Side-chain changes in a minibinder against a host attachment protein

The target was a host attachment protein from Thiohalocapsa, possibly a single domain of it.

Target sequence: MKTWLIVTDAARARLYALADRSSPLEELQDLVHPAARLKGEEIESDRPGRAFDSHGEQRHAMEPSTQPKHEEAMHFAHEIADLLREGLDAHRFDQLCVIAPPQFMGLLRETMDDAVRRTVKGELVKDLTRESTDRIAAEAWAML

Starting binder sequence: NPYADVLRMIRGRIERTRRKIAEYEARGGSEENEFMLRLYRRQLNFYRYWFRYFLRLYREEERRRRQ

Backbone model:
């Protein structure tokens, strides 16, 4: 039984092959989505409170990106779904574990075709993209 | 320049991806190695696309700042 693990949110996707419980995860892909990271910083300063509040203005100066967040997240979900289908077609895995936060899990379900969706053995609805490989391996093995 | 850090990050990831590709090319032909090469070439293309995208924005911002 060949198992793949995808740990992802809208900004990063970490794809691994699981060999056994005592072996390190084998990295297959590590995709950092640059547009989502830049937009994330702007969203955190969406309430750039100190300067904004003192002037009563809202989203003013520095409008560095015009692409919608949903569109960028959908593009990234498609990239991930294509990776998974390519691996499935090449017989590289029989089952899949998915770790993603709620909204991105939904996008993944929408973009994965039926063949890939049928391989999903377990889902964990959390954002673990910044966690160690030891932590994400433990979570993946708990799903099996 | 707000795009300098993201370009630096992408360049680093391109370089790491190229090293992985070279590693698998050196192993010679096997079905496993050819699949891994396809994956890392896909990753390289992903980062090349975004590098070109943000490089254009970086250059536009540099022109704006000189005025």
């Amino acid at each position: 039984m060949k198992t793949w693990l995808i740990v992802t949110d809208a900004a990063r996707a970490r794809l691994y092959a699981l060999a056994d419980r005592s072996s390190p995860l084998e990295e297959l892909q590590d995709l950092v989505h640059p547009a989502a990271r830049l937009k994330g910083e702007e969203i955190e300063s969406d309430r750039p409170g100190r300067a904004f509040d003192s002037h009563g203005e809202q989203r003013h100066a520095m409008e560095p990106s015009t692409q919608p967040k949903h569109e960028e997240a959908m593009h990234f979900a498609h990239e991930i779904a294509d990776l998974l289908r390519e691996g499935l077609d090449a017989h590289r895995f029989d089952q899949l574990c998915v770790i993603a936060p709620p909204q991105f899990m939904g996008l993944l379900r929408e973009t994965m075709d039926d063949a890939v969706r049928r391989t999903v053995k377990g889902e964990l609805v959390k954002d673990l993209t910044r966690e160690s490989t030891d932590r994400i391996a433990a979570e993946a093995w708990a799903m099996l | 320049n707000p795009y300098a850090d993201v370009l630096r990050m992408i360049r680093g990831r391109i370089e790491r991806t190229r090293r992985k590709i070279a590693e698998y090319e050196a192993r010679g032909g096997s079905e496993e190695n050819e699949f891994m090469l396809r994956l890392y070439r896909r990753q390289l293309n992903f980062y090349r696309y975004w590098f070109r995208y943000f490089l254009r924005l970086y250059r536009e911002e540099e022109r704006r700042r000189r005025q």

All structures and outcomes here were computed, and none was measured.

The starting binder was the first parent, the design to beat. The first mutant put isoleucine in place of Leu39, which contacted the target's Gln29, and valine in place of Arg42, which formed salt bridges with the target's Glu79, Asp82 and Glu86. There was reason to expect weaker binding. Ile39 lay against the target's Leu83, while Val42 had no lasting contact. Leaving the acidic patch without a positive partner was the likely cost.

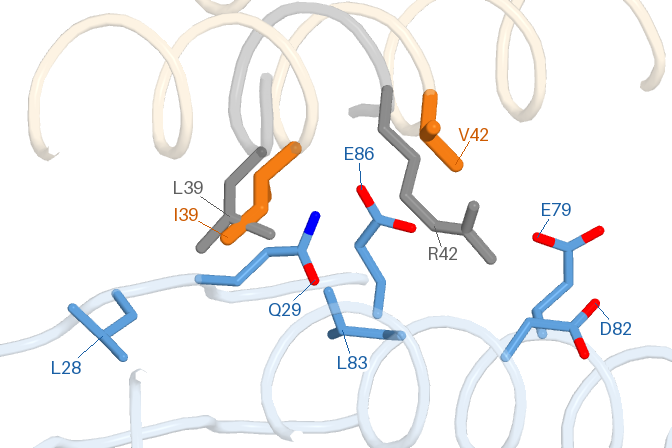
Valine in place of Arg42 and isoleucine in place of Leu39 near the target's Gln29, Glu79, Leu83 and Glu86, with old side chains gray, new ones orange and target residues blue. Here and below, any dashes link polar atoms that lie close in one sampled model; the description keeps to bonds found in a majority of the models.

The second mutant had tyrosine in place of Glu32, which grazed the target's Arg92, and glutamine in place of Trp50, which rested on the target's His33, Pro34 and Ala35. The target was predicted to be bound as well as by the parent. Tyr32 hydrogen-bonded to the target's Glu26, and Gln50 to its His33. These polar contacts may have offset the lost ring packing.

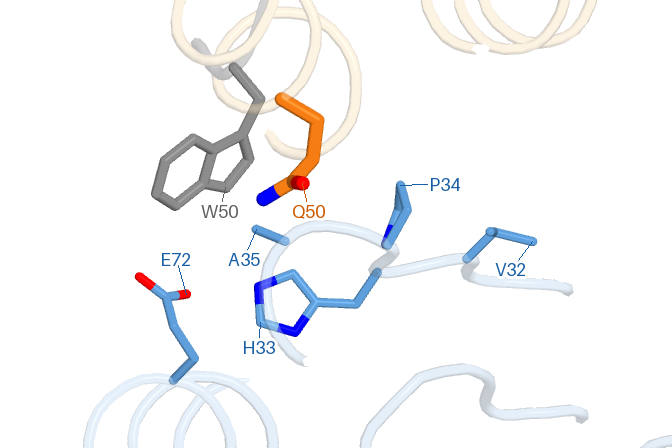
Glutamine in place of Trp50, beside the target's His33, Pro34 and Ala35.

Next came alanine in place of Tyr3, which touched the target's Leu38, and lysine in place of Phe54, which covered the target's Pro34, Ala35 and Leu38. This mutant was predicted to show far weaker binding than the parent. The binder shifted, Ala3 lost contact, and Lys54 only brushed the target. Together, the rings had probably anchored the binder on this nonpolar patch.

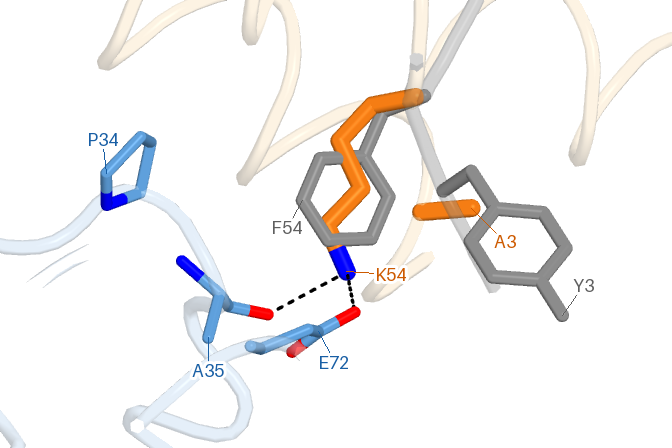
Lysine in place of Phe54 and alanine in place of Tyr3 near the target's Pro34, Ala35 and Glu72, with the old binder overlaid on the new pose.

The fourth mutant put valine in place of Phe35, which lay against the target's Trp4, Gly87, Ala90 and Arg92, and glutamine in place of Phe46, which met the target's Leu31, Val32, Pro34, Phe76 and Glu79. Binding was expected to be neither stronger nor weaker. Val35 retained only the target's Ala90, and Gln46 hardly reached its Glu79. The binder settled differently, but the contacts did not explain why so much packing could be spared.

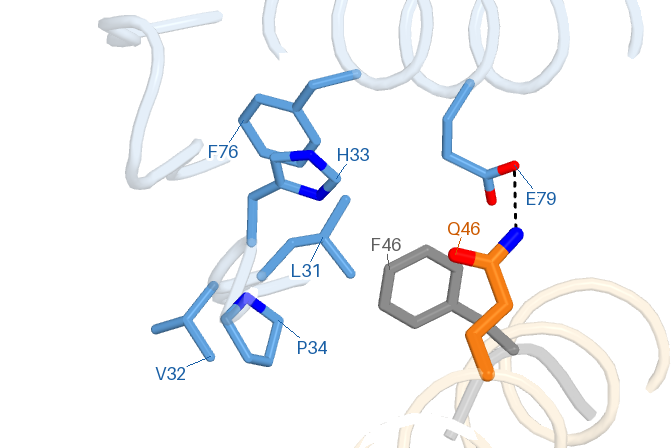
Glutamine in place of Phe46, near the target's Leu31, Pro34, Phe76 and Glu79.

The fifth mutant carried phenylalanine in place of Met9, which touched the target's Val32 and Pro34, and methionine in place of Arg64, which had no regular partner. The target was predicted to be bound better than by the parent. Phe9 packed against the target's Val32 and Arg37, while Met64 stayed clear. The flat ring seemed the likelier contributor, though it was not tested alone. This mutant became the parent.

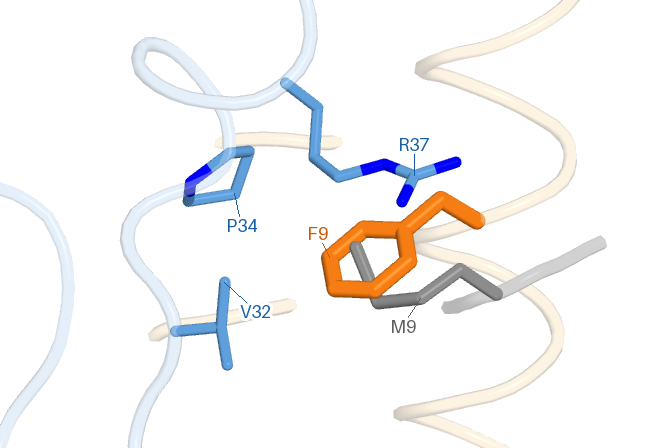
Phenylalanine in place of Met9, beside the target's Val32, Pro34 and Arg37.

The sixth mutant had arginine in place of Phe46, then against the target's Pro34, Phe76 and Glu79, and phenylalanine in place of Leu57, which made no lasting contact. It was expected to bind more weakly. In a shifted pose, Phe57 reached the target's Asp46, Arg47 and Pro48. Arg46 paired with the target's Glu79, but the binder's Arg42 lost that salt bridge, so the arginines may have competed.

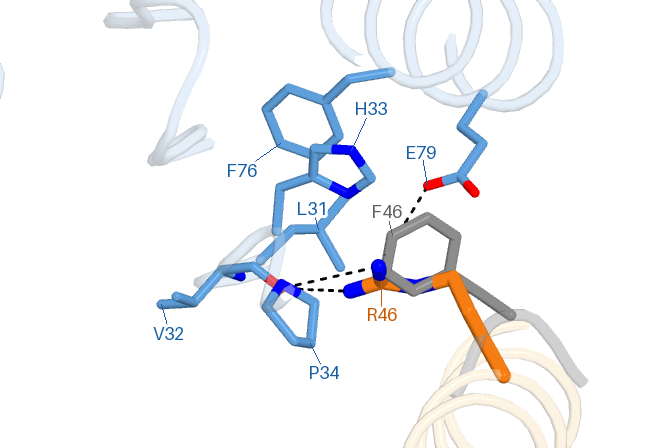
Arginine in place of Phe46, near the target's Val32, Phe76 and Glu79.

Then came valine in place of Ile10, which touched the target's Pro34, and tyrosine in place of Trp50, which now rested on the target's His33, Pro34 and His75. There was reason to expect stronger binding. Val10 kept its contact. Tyr50 preserved the ring packing and added hydrogen bonds to the target's Glu72 and His75, plausibly suiting a site that is partly polar. Both changes passed into the new parent.

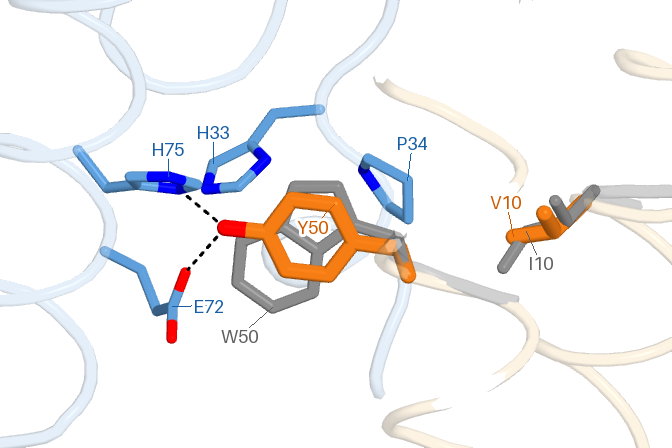
Tyrosine in place of Trp50 and valine in place of Ile10, with the target's His33, Pro34, Glu72 and His75.

The eighth mutant put arginine in place of Phe9, which packed against the target's Val32 and Arg37, and isoleucine in place of Gln43, which touched the target's Leu31 and hydrogen-bonded to its Gln29. The target was predicted to be bound less well. Arg9 made only glancing contacts, including with the like-charged Arg37 of the target. Ile43 touched both old partners but could not supply the hydrogen bond. Either loss could have mattered.

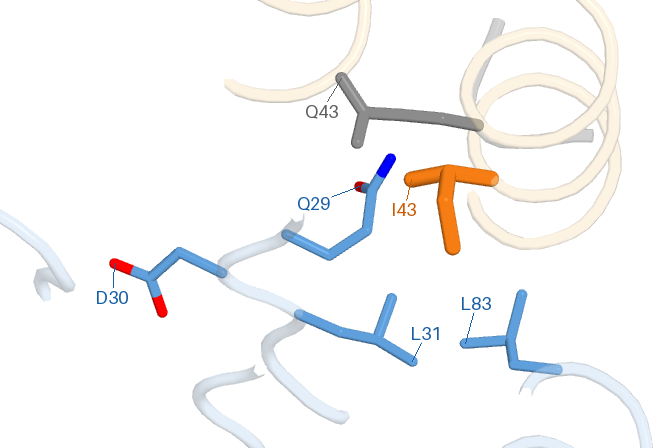
Isoleucine in place of Gln43, beside the target's Gln29 and Leu31.

The ninth mutant had tryptophan in place of both Phe9, the partner of the target's Val32 and Arg37, and Tyr47, which touched the target's Leu31 and Pro34 and hydrogen-bonded to its Val32 backbone. Much weaker binding was predicted. Trp9 kept its partners and added the target's Pro34, whereas Trp47 held only that proline. The larger rings may have fitted poorly, particularly at position 47.

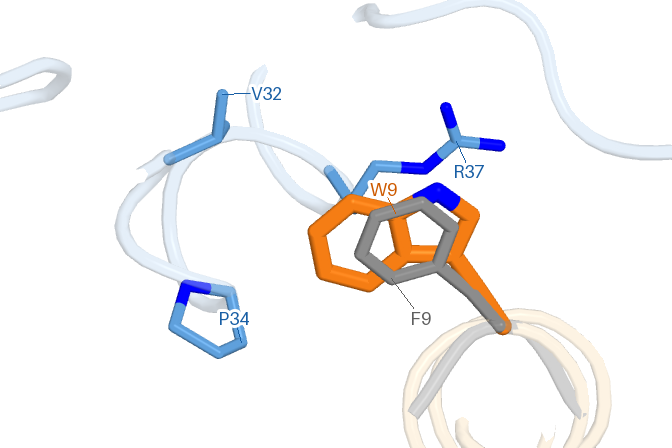
Tryptophan in place of Phe9 near the target's Val32, Pro34 and Arg37, with the old binder overlaid on the new pose.

The tenth mutant carried glutamine in place of Arg13, which touched the target's Val32 and hydrogen-bonded to its Asp30 backbone, and isoleucine in place of Tyr50, which bridged the target's His33, Pro34, Glu72 and His75. There was reason to expect far weaker binding. Gln13 lost contact, and Ile50 reached only the target's His33 and Pro34. Both side chains were probably too short to replace the old hydrogen bonds or packing.

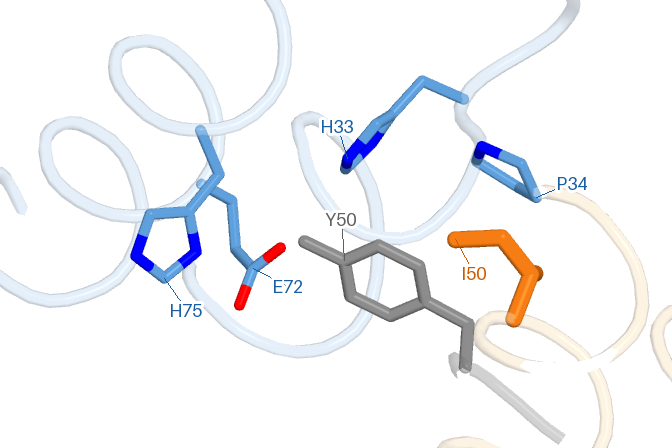
Isoleucine in place of Tyr50, with the target's His33, Pro34, Glu72 and His75.

Next came tyrosine in place of Leu39, which contacted the target's Gln29 and Leu83, and valine in place of Tyr50, the link to the target's Glu72 and His75. The target was predicted to be bound far worse than by the parent. Tyr39 extended to the target's Trp4 and Glu86, but Val50 touched only its His33. The extra contacts apparently could not make up for losing Tyr50, although Tyr39 might itself have been a burden.

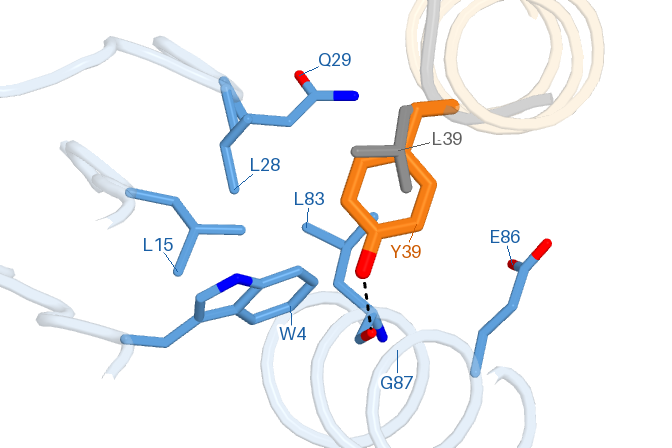
Tyrosine in place of Leu39, among the target's Trp4, Gln29, Leu83 and Glu86.

The twelfth mutant put lysine in place of Glu32, which skimmed the target's Arg92, and glycine in place of Tyr40, which hydrogen-bonded to the target's Leu28 backbone. It was expected to bind on par with the parent. Lys32 formed a salt bridge with the target's Glu26, while Gly40 made no contact. Gain and loss may have cancelled, or neither position mattered much.

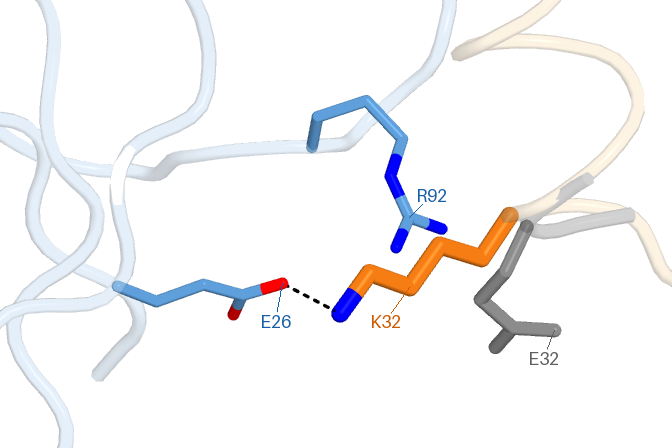
Lysine in place of Glu32, near the target's Glu26 and Arg92.

The thirteenth mutant had serine in place of Phe9, the ring against the target's Val32 and Arg37, and histidine in place of Arg42, which paired with the target's Glu79 and Glu86. There was reason to expect weaker binding. Ser9 hydrogen-bonded to the target's Arg37, and His42 to its Glu79. These bonds were probably poor compensation for ring packing and salt bridges, since serine is small and histidine mostly uncharged.

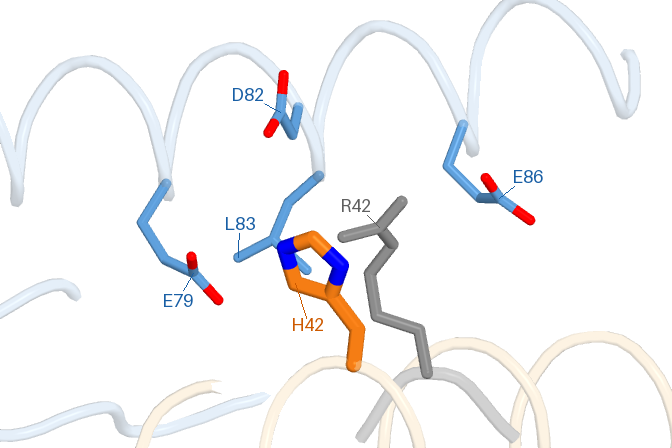
Histidine in place of Arg42, beside the target's Glu79, Asp82, Leu83 and Glu86.

Then came glutamine in place of Glu31, which scarcely met the target's Arg92, and phenylalanine in place of Tyr47, whose hydroxyl bonded to the target's Val32 backbone. The target was predicted to be bound less well. Gln31 made no lasting contact, and Phe47 still packed against the target's Leu31 and Pro34. The missing hydroxyl was the likeliest cause, consistent with Trp47 also having lost this bond.

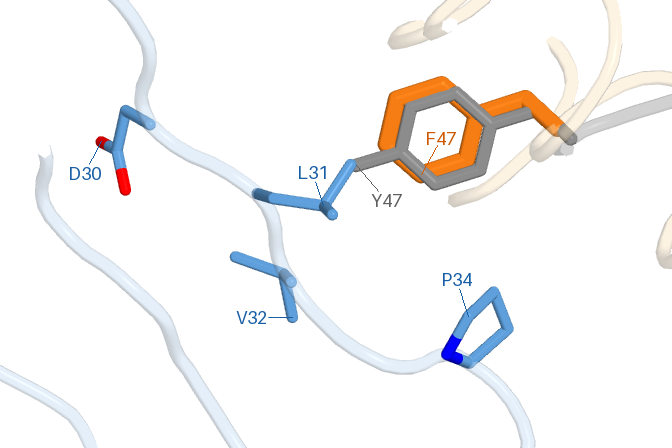
Phenylalanine in place of Tyr47, beside the target's Leu31, Val32 and Pro34.

The fifteenth mutant carried glutamate in place of Gln43, which contacted the target's Gln29 and Leu31, and lysine in place of Tyr53, which had no regular partner. It was expected to bind more strongly than the parent. Glu43 kept the hydrogen bond to the target's Gln29 and packed against it too. Lys53 formed a salt bridge with the target's Glu72, and the binder's Asp5 gained one with the target's Lys39. Better charge pairing probably helped, though neither change was isolated. This mutant became the parent.

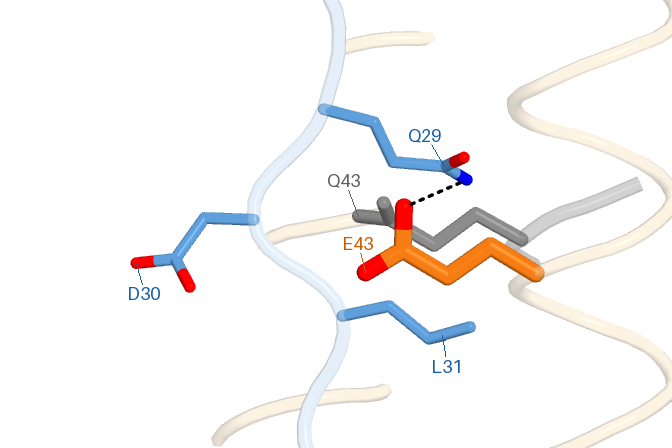
Glutamate in place of Gln43, beside the target's Gln29, Asp30 and Leu31.

The sixteenth mutant put tyrosine in place of Asp5, now paired with the target's Lys39, and glutamine in place of Glu61, which did not engage the target. Binding was expected to be about unchanged. Gln61 stayed clear, while Tyr5 packed against and hydrogen-bonded to the target's Arg37, apparently an even trade for the salt bridge.

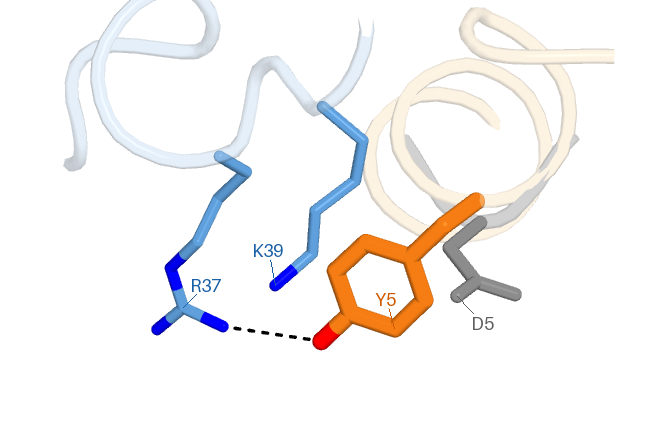
Tyrosine in place of Asp5, near the target's Arg37 and Lys39.

Next came tyrosine in place of Arg42, the partner of the target's Glu79 and Glu86, and isoleucine in place of Tyr50, which bonded to the target's Glu72 and His75. The target was predicted to be bound worse than by the parent. The binder shifted, with Tyr42 hydrogen-bonding to the target's Glu79 and Ile50 confined to its His33 and Pro34. Losing both the charge and the reach probably contributed.

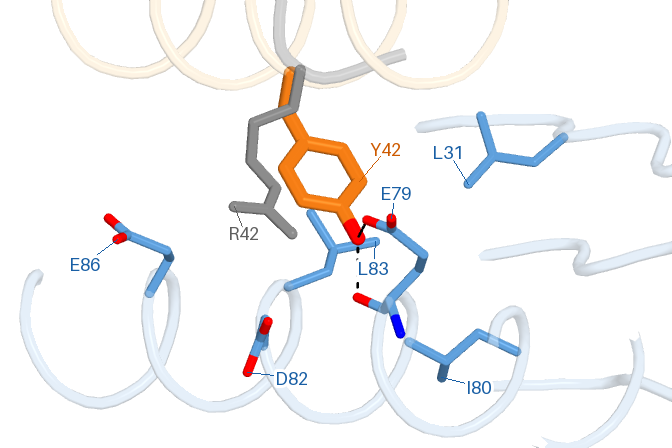
Tyrosine in place of Arg42, among the target's Glu79, Asp82, Leu83 and Glu86.

The eighteenth mutant had glutamine in place of Arg42 and phenylalanine in place of Lys53, residues that formed salt bridges with the target's Glu79 and Glu86 and with its Glu72, respectively. It was expected to bind more weakly. Gln42 managed a hydrogen bond to the target's Glu86, and Phe53 found no partner. This acidic face seemed to prefer positive side chains.

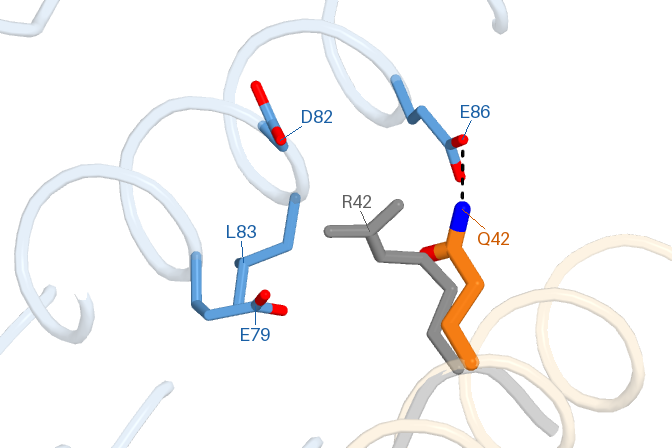
Glutamine in place of Arg42, near the target's Glu79, Asp82 and Glu86.

The nineteenth mutant put aspartate in place of Glu43, which contacted the target's Gln29 and Leu31, and threonine in place of Tyr50, which spanned the target's His33, Pro34, Glu72 and His75. There was reason to expect much weaker binding. Asp43 still bonded to the target's Gln29 but missed its Leu31, and Thr50 touched only its Pro34. Both were probably too short, and threonine's hydroxyl did not reach tyrosine's partners.

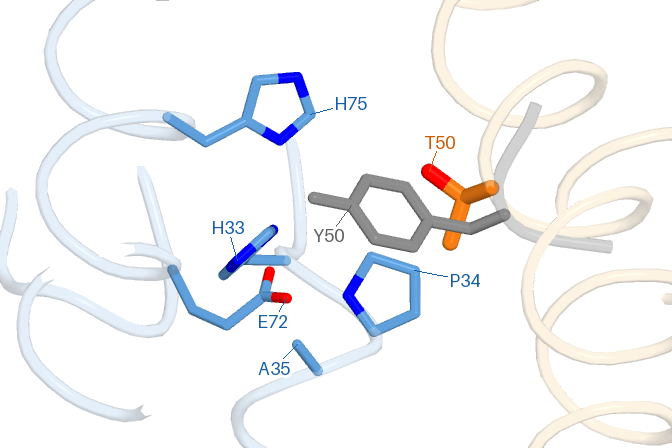
Threonine in place of Tyr50, with the target's His33, Pro34, Glu72 and His75.

The fifteenth mutant was the best overall, with a confidently modelled interface and far stronger predicted binding than the starting binder. It carried Phe9, Val10, Glu43, Tyr50, Lys53 and Met64.

Final binder sequence: NPYADVLRFVRGRIERTRRKIAEYEARGGSEENEFMLRLYRRELNFYRYYFRKFLRLYREEERMRRQ

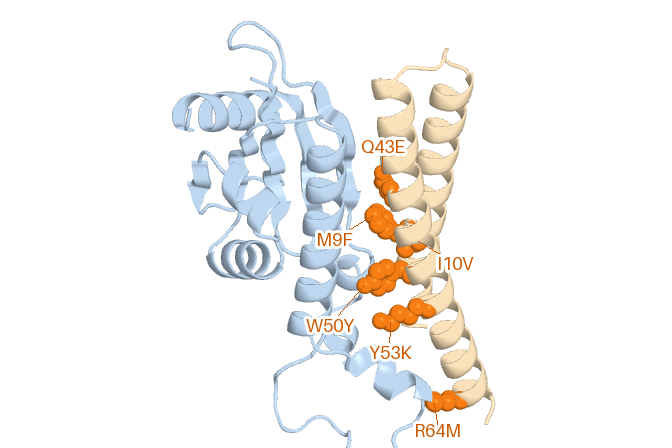
The final complex, with the target pale blue, the binder pale orange and side chains that differ from the start as orange spheres.

The predictions favored a binder that covered the target's stretch from Leu31 to Leu38 with nonpolar and aromatic side chains: phenylalanine at binder position 9, with Tyr3 and Phe54 retained. They favored tyrosine at 47 and 50, where a ring could pack while its hydroxyl reached the target's Val32 backbone or its Glu72 and His75. Positive charge suited the acidic face, with Arg42 against the target's Glu79 and Glu86 and Lys53 against its Glu72. Long polar side chains, Arg13 and Glu43, suited the target's strand from Gln29 to Val32. Binder positions 5, 32 and 40 appeared tolerant, and Phe35 and Phe46 could be replaced together despite their broad contacts.

The predictions disfavored short, branched side chains at binder position 50, uncharged ones at 42, loss of the hydroxyl at 47, and paired tryptophans at 9 and 47. Because every mutant combined changes, the preferences that recurred, at 42 and 50, were the best supported.